# A nanobody against a Micrococcales cupin domain

The target is an (S)-ureidoglycine aminohydrolase cupin domain-containing protein from Micrococcales.

Target sequence: MSGSRMPEPPLGDLALVPGRAVDLLALALPLAPVAPSDVEEGEPRAGSRTLTRPGSPNSTGGELGVWTLEPGVVTDVEIDETFVVVAGRGTVEIEGGPAEELRPGILMSLTAGMRTRWTITETLRKVYLL

Starting nanobody (both chains are numbered sequentially): DVQLVESGGGLVQPGGSLRLSCAASGRTFSTRSYGWFRQAPGKAREFVVAIYRGGSTEDAVSLEGRFTISRDNAKNTVYLQINSLRPEDTAVYYCASYPGHGMASVEYPEALQYWGQGTLVTVSS

Co-folded model of the target and the binder:
């Protein structure tokens, strides 16, 4: 534990209100270093924030959120998700497969258990649906 | 989307043991990372131990290995086993996790969005 002694209470909420737009590029996300065991290169920070709650008027029963990753090379074991890249540049390699380009406009789905390697050259931001 | 509920706190004697439970709900229990934190009266909330979605664990070195985290995917529950309890372990213990595709170290509570309400452990002599 460093610096600030008390984390702010988690908000758990919710930029997304019916009829009100969210600027995904301007949305602030809490960032912290990626877990060291997942980093192959660099000292990237990551963060995420849910945009929906179960039971809200715009909920589909899943989690819609925003995720960001700073430049570096990291690995992950994935969960079921669909995402769209809205900012940044990089590639993702899915175990045994070719590097897939990541840039604004890329849509991709992942399934639980996929082992991935993310190479980020420009801070990536994606909207995800779980 | 994730709801966390701690239980198992109570009054224990020094030298004893206690197991805390964190019941988690949501669609991705087995693929999330979880951490335990504690907050003694008048002190900052501090990291205790974490389990990452890949199965690795991390504990605070100052706690001398007395705190062990584990998970039971069938019950959607994360456990904290506390051994050799001391009066200074008196605190409210919290379970926490981050939303969705979080990759940040659990040790950094600023990135954790889902927190339980806590369970009180009192160690009295």
């Amino acid at each position: 534990m460093s610096g600030s002694r008390m984390p702010e209470p988690p908000l758990g909420d919710l930029a997304l209100v019916p009829g009100r737009a969210v600027d995904l590029l301007a949305l602030a996300l809490p960032l912290a270093p990626v877990a060291p065991s997942d980093v192959e290169e660099g000292e990237p920070r990551a963060g995420s924030r849910t945009l929906t709650r179960p039971g809200s008027p715009n909920s589909t029963g899943g989690e819609l959120g925003v995720w960001t990753l700073e430049p570096g090379v990291v690995t992950d074991v994935e969960i079921d998700e669909t995402f769209v890249v809205v900012a940044g540049r990089g590639t993702v390699e899915i175990e045994g497969g070719p590097a897939e380009e990541l840039r604004p406009g890329i849509l991709m789905s992942l399934t639980a258990g996929m082992r991935t390697r993310w190479t980020i050259t420009e801070t990536l931001r994606k909207v995800y649906l779980l | 989307d994730v709801q966390l509920v701690e239980s198992g706190g109570g009054l224990v004697q020094p030298g004893g043991s206690l197991r805390l439970s964190c019941a988690a709900s949501g669609r991705t229990f087995s693929t999330r990372s979880y951490g335990w934190f504690r907050q003694a009266p008048g002190k900052a909330r501090e990291f205790v131990v974490a389990i990452y979605r890949g199965g690795s664990t991390e504990d605070a070195v100052s706690l001398e290995g007395r705190f062990t985290i584990s998970r039971d995917n069938a019950k959607n529950t994360v456990y904290l086993q506390i051994n050799s309890l001391r009066p200074e372990d008196t605190a409210v213990y919290y379970c926490a996790s981050y939303p969705g595709h979080g990759m940040a170290s659990v040790e950094y509570p600023e990135a954790l969005q889902y927190w339980g309400q806590g369970t009180l452990v009192t160690v009295s002599s």

Every structure and outcome here is a computed prediction, and none comes from an experiment.

## CDR3 along the target's surface

Round 1 makes S56A/S105T, and predicted binding is essentially unchanged. In CDR3, Thr105 keeps the serine's main-chain hydrogen bond with the target's Pro33 and adds some contact with that proline. A bond between backbones can survive a change of side chain, which probably explains the tolerance. In CDR2, Ser56 only grazes the target's Ser37, so alanine gives up little. The starting design remains the current lead.

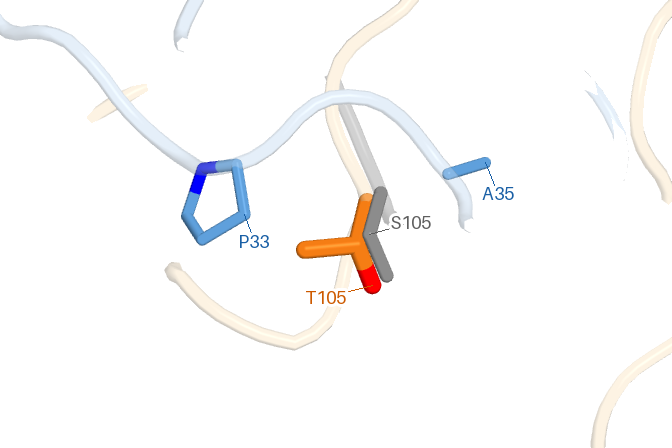
S105T beside the target's Pro33 and Ala35, with the old side chain gray, the new one orange and target residues blue. In every panel, a dashed line is a polar contact in that particular model; a bond that most other predictions lack is treated as absent in the text.

Round 2, H101T/Y108E, also comes out level in silico and is not kept. His101 of CDR3 lies against the target's Trp67 and hydrogen-bonds to Asp76, Glu81 and Lys126. Threonine loses these interactions but retains a backbone bond to Trp67 and settles against Ile79 and Tyr128. Further along CDR3, Glu108 keeps the tyrosine's contact with the target's Ala32 but lets go of Pro33. The binder's Arg45, Tyr94 and Trp115 meanwhile meet the target's Met6, so new packing may offset the losses.

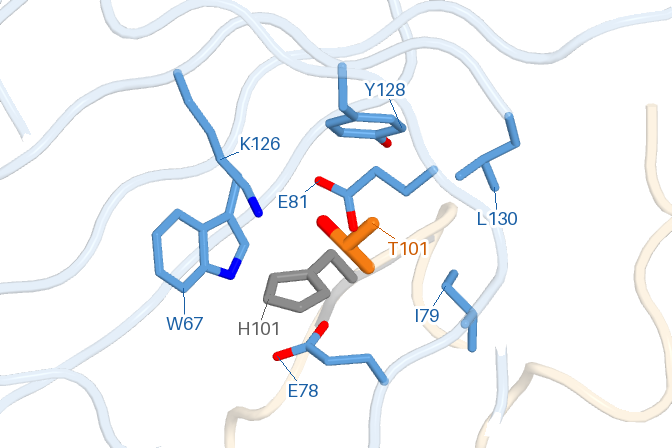
H101T among the target's Trp67, Ile79, Glu81, Lys126 and Tyr128.

## CDR2 and the acidic patch

Round 3 brings G54R/V106A, which is predicted to boost binding. Gly54 in CDR2 has no lasting contact, whereas arginine reaches the target's Asp38 to form a salt bridge and lies against Val77. The binder's neighboring Arg53 also gains contact with the target's Ile79. A long, positive side chain suits this acidic surface, and since neither residue at CDR3 position 106 engages the target, Arg54 is the likelier contributor. Both mutations enter the current lead.

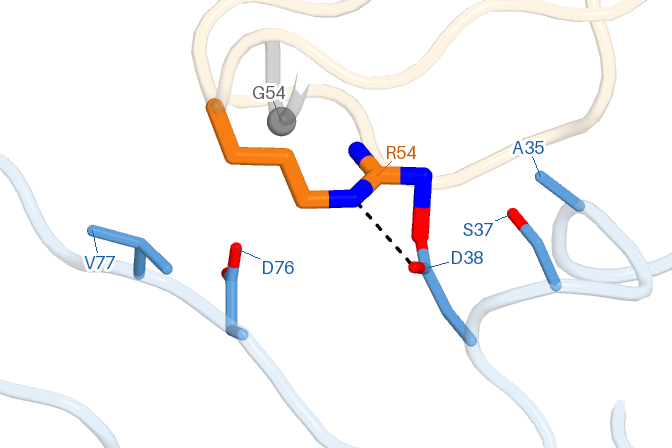
G54R with the target's Asp38, Asp76 and Val77.

In round 4, R54S/P109G has a strongly negative predicted effect, and the complex can no longer be modelled with confidence. Serine has neither the charge nor the reach to replace the arginine's bridge to the target's Asp38. Yet the starting design manages with glycine there, so that loss is unlikely to be the whole story. Pro109 makes no stable target contact, but replacing it with glycine may loosen CDR3. The pair is dropped.

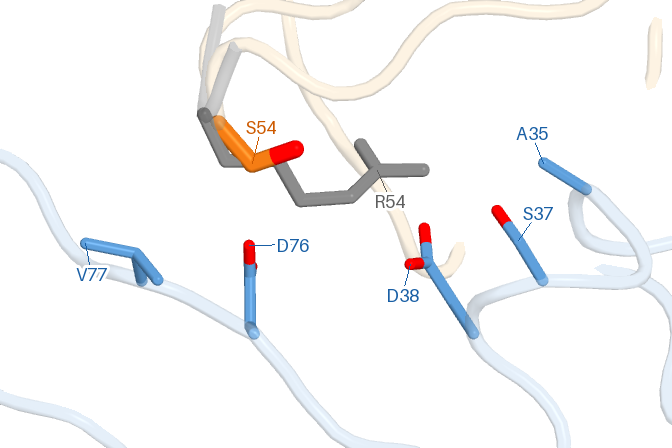
R54S laid onto the earlier design's pose, near the target's Asp38, Asp76 and Val77.

## CDR1 and its partners in CDR3

Round 5 tests R32K/S105D and leaves predicted binding about where it was. Lysine in CDR1 preserves the arginine's salt bridge with the target's Glu63, suggesting that either positive side chain will serve. Asp105 holds the main-chain bond to the target's Pro33 and adds contact with Ala35 and Pro36. The binder's Arg54 also gains a bridge to the target's Asp76, and His101 a backbone bond to Trp67. These extra contacts bring no clear advantage, and the current lead stands.

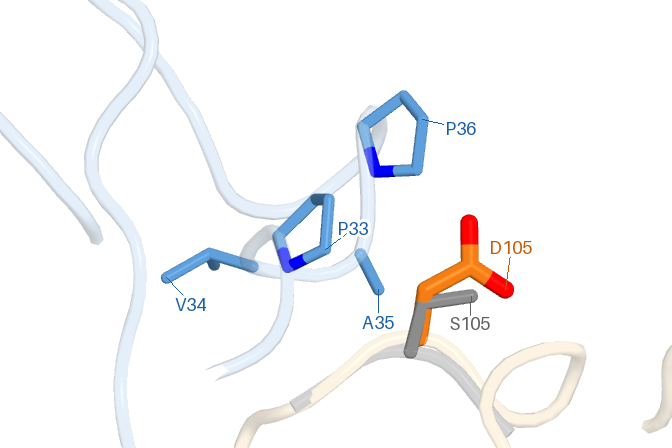
S105D along the target's Pro33, Val34, Ala35 and Pro36.

With T31I/P109E, round 6 outperforms the current lead in silico and replaces it. CDR1 position 31 rests against the target's Ile79 both before and after, but isoleucine offers a larger, fully nonpolar surface that plausibly suits this partner better. Glu109, like the proline, has no persistent target contact in this model, so the contacts do not settle which mutation helps.

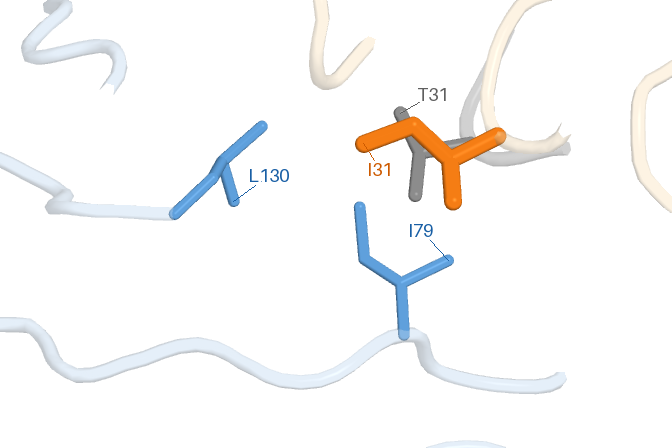
T31I next to the target's Ile79 and Leu130.

## The center of the site and its rim

Round 7, H101Q/S105M, is predicted to diminish binding sharply and is discarded. In the current lead, His101 touches the target's Trp67 and Tyr128, hydrogen-bonds to Glu81 and makes a backbone bond to Ser48. Glutamine touches Trp67 and Asp76 but makes neither bond, while Met105 loses the target's Pro33 and Ala35.

The whole binder shifts. Its Pro99 leaves the target's Ser48 and Arg49, and Met103 loses its main-chain bond with Ala35. New CDR2 contacts, including a bridge from Arg53 to the target's Glu78, evidently fail to compensate. Either mutation could be what unseats CDR3.

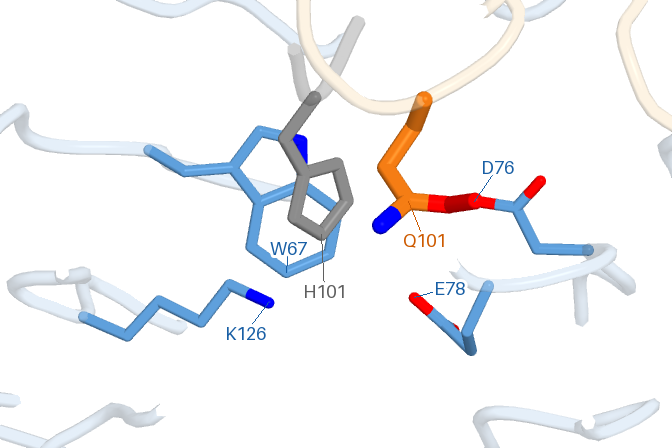
H101Q with the old binder laid onto the new pose, near the target's Trp67, Asp76, Glu78 and Lys126.

For round 8 the mutations are H101N/Y114K, and the design underperforms badly in silico, with no reliable docked arrangement. Asparagine lacks the ring that histidine sets against the target's Trp67 and Tyr128, and lysine removes the CDR3 tyrosine that hydrogen-bonds to the target's Thr50. Threonine was tolerated at 101 in round 2, so the ring alone cannot be assumed to explain this. Neither mutation is retained.

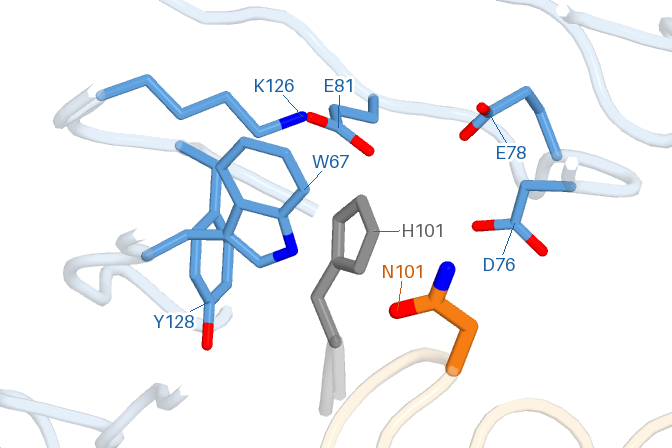
H101N laid onto the earlier design's pose, among the target's Trp67, Asp76, Glu81, Lys126 and Tyr128.

Round 9 introduces I31V/E110M, and the predicted effect is negative. Valine still meets the target's Ile79, though with a smaller side chain. Glu110 in CDR3 touches the target's Pro30 and makes a backbone hydrogen bond to Arg49. Methionine spreads across Pro30, Leu31 and Ala32 but loses that bond, along with a negative charge that may suit the nearby arginine. The binder's Arg27 gains contact with the target's Gly61, but the current lead stays ahead.

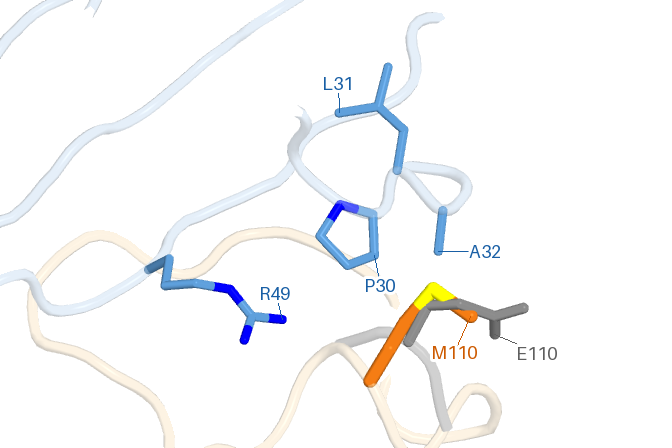
E110M beside the target's Pro30, Leu31, Ala32 and Arg49.

In round 10, M103H/E110D is predicted to diminish binding greatly and is set aside. Met103 of CDR3 nestles among the target's Val34, Trp67, Val74 and Asp76, a largely hydrophobic niche suited to a flexible, nonpolar side chain. Histidine keeps the main-chain bond with Ala35 but abandons the niche to hydrogen-bond with Asp38. The shorter Asp110 retains the backbone bond to the target's Arg49 while losing Pro30. The vacated niche looks the larger cost, although the two changes are not separated.

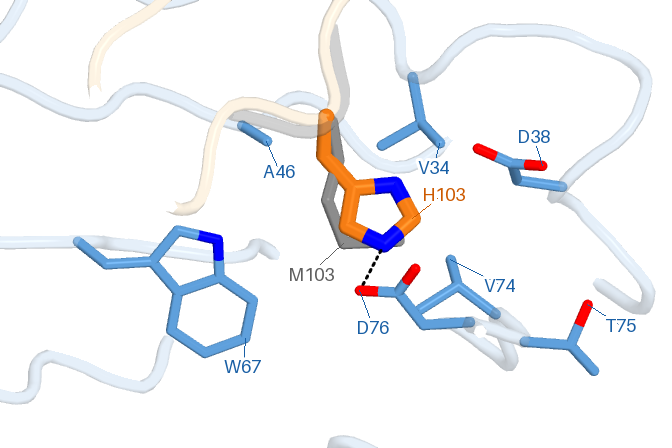
M103H with the target's Val34, Asp38, Trp67, Val74 and Asp76.

Round 11 pairs G100E/A104K, with a severely negative predicted effect and no trustworthy placement of the binder. Gly100 in CDR3 skims the target's Thr50, Glu63, Ile79, Tyr128 and Leu130. Glutamate would bring bulk into this close space and negative charge near the target's own acidic residues. Lysine, in turn, puts a long, charged side chain where Ala104 makes a small nonpolar contact with the target's Ala32. Either could be disruptive, and both are left behind.

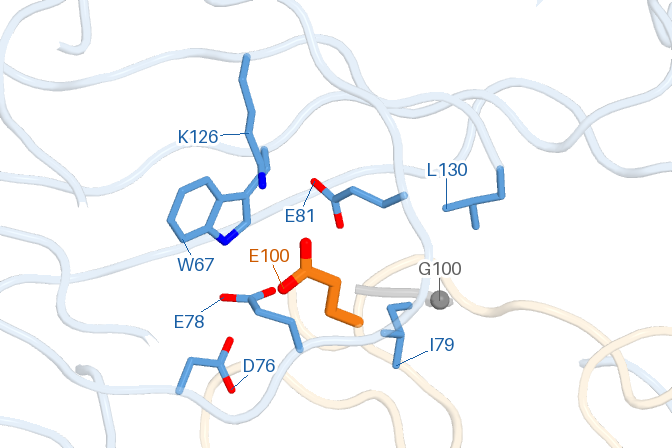
G100E with the target's Trp67, Asp76, Glu78, Ile79, Glu81, Lys126 and Leu130.

Round 12, R27Y/G100A, underperforms in silico, so the current lead is unchanged. Tyrosine in CDR1 loses the arginine's hydrogen bond to the backbone of the target's Gly61, and Ala100 only brushes Glu63 and Leu130. His101 and Gln113 of the binder gain contacts, but Pro99, Ser105 and Glu110 lose their packing against the target's Arg49, Ala35 and Pro30, respectively. Even a methyl group at 100 may nudge CDR3, though the change at 27 could also be responsible.

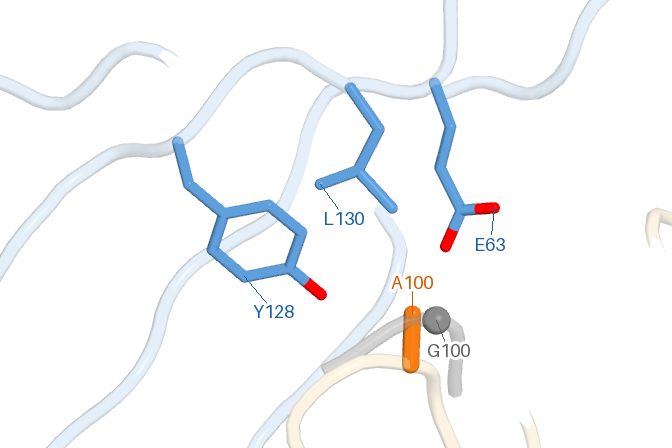
G100A near the target's Glu63, Tyr128 and Leu130.

## The CDR3 flank beside the target's Arg49

Round 13 combines S105D/L112F, is predicted to boost binding and becomes the current lead. Asp105 makes the same contacts as serine, with the target's Pro33 and Ala35. Leu112 skirts the target's Arg49, while phenylalanine makes no consistent contact. Elsewhere, the binder's Glu110 gains the target's Leu31, and Arg27 loses its bond to Gly61. These changes do not readily explain the gain. S105D was part of a neutral pair in round 5, which hints at an indirect role for Phe112, but the background was different.

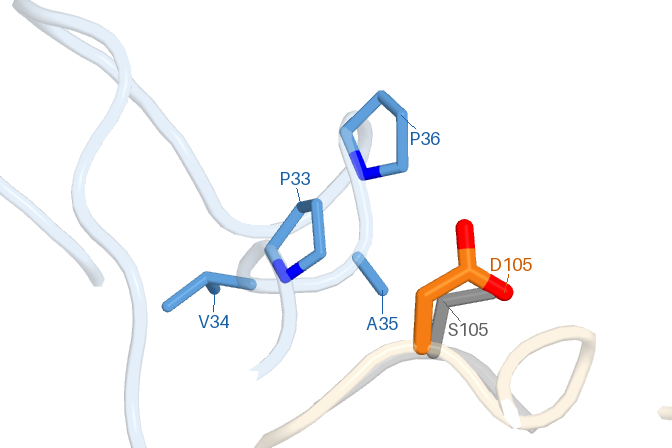
S105D against the target's Pro33, Val34, Ala35 and Pro36.

The predicted effect of round 14, Y98D/F112Y, is positive, and both mutations are carried forward. Neither residue at CDR3 position 98 holds the target. Tyr112 gains a hydrogen bond to the target's Arg49, but through its backbone, which suggests an adjustment of the loop. The binder's His101 trades its backbone bond to the target's Ser48 for one to Trp67 and packs against Glu81, and Thr28 bonds to Glu63. Gly100 and Ala104 release the target's Glu63 and Ala32. The benefit may come from this reseating as a whole.

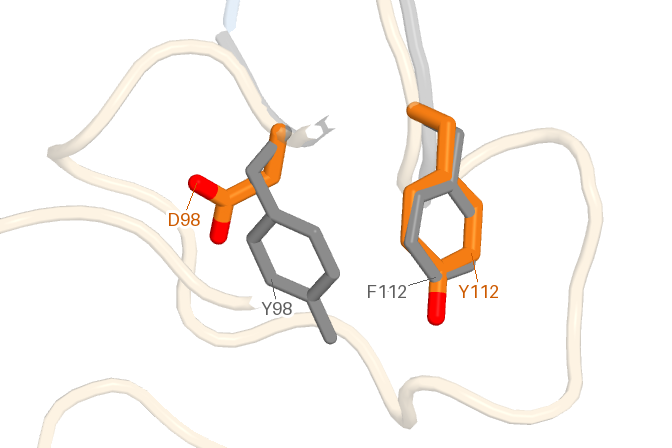
F112Y and Y98D, with no target residue close enough to be drawn.

Round 15 applies E110M/Y112Q, which underperforms by a wide margin in silico and yields no dependable model of the complex. Both replaced residues make backbone bonds to the target's Arg49, and Glu110 also touches Pro30 and Leu31. Methionine lost its Arg49 bond in round 9, and removing the aromatic ring at 112 as well may leave this flank poorly supported. The pair is not adopted.

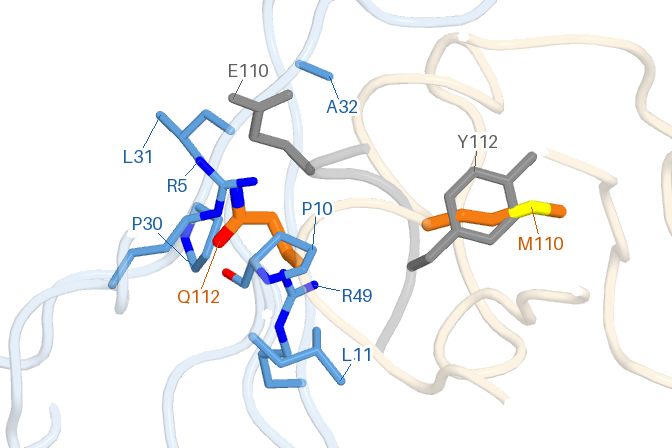
E110M/Y112Q laid onto the earlier design's pose, near the target's Arg5, Pro30, Leu31, Ala32 and Arg49.

## What the target asks of a binder

The best design is that of round 14, carrying T31I/G54R/Y98D/S105D/V106A/P109E/L112Y relative to the start. It is predicted to bind far better than the starting nanobody, with a confidently modelled interface.

Final sequence: DVQLVESGGGLVQPGGSLRLSCAASGRTFSIRSYGWFRQAPGKAREFVVAIYRRGSTEDAVSLEGRFTISRDNAKNTVYLQINSLRPEDTAVYYCASDPGHGMADAEYEEAYQYWGQGTLVTVSS

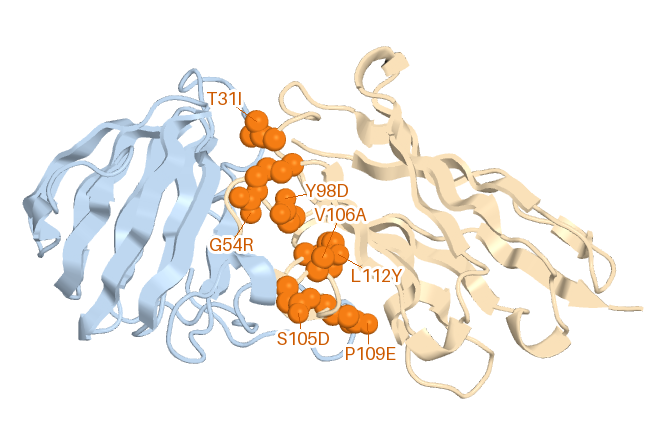
The final complex, with the target pale blue, the binder pale orange and side chains that differ from the start as orange spheres.

The predictions favor a closely fitted CDR3. Glycine at 100 leaves room, His101 combines packing against the target's Trp67 and Tyr128 with hydrogen bonds to Glu81 and Lys126, and Met103 fills the niche by Val34 and Val74. Position 105 accepts serine, threonine or aspartate, all of which preserve the main-chain bond to the target's Pro33. On the flank, the models prefer Glu110 and an aromatic residue at 112 beside the target's Arg49, and in the final complex Glu109 bridges to the target's Arg5.

From CDR1 and CDR2, the predictions favor positive charges facing the target's acids: arginine or lysine at 32 for Glu63, and arginines at 53 and 54 for Asp76 and Asp38. Isoleucine at 31 suits the target's Ile79.

Since every mutation comes in a pair, the cautions are inferences. The models argue against enlarging the binder's Gly100 or Ala104, putting a polar residue at 103 or an amide at 101, using methionine at 105 or 110, and giving up Arg54 or Tyr114.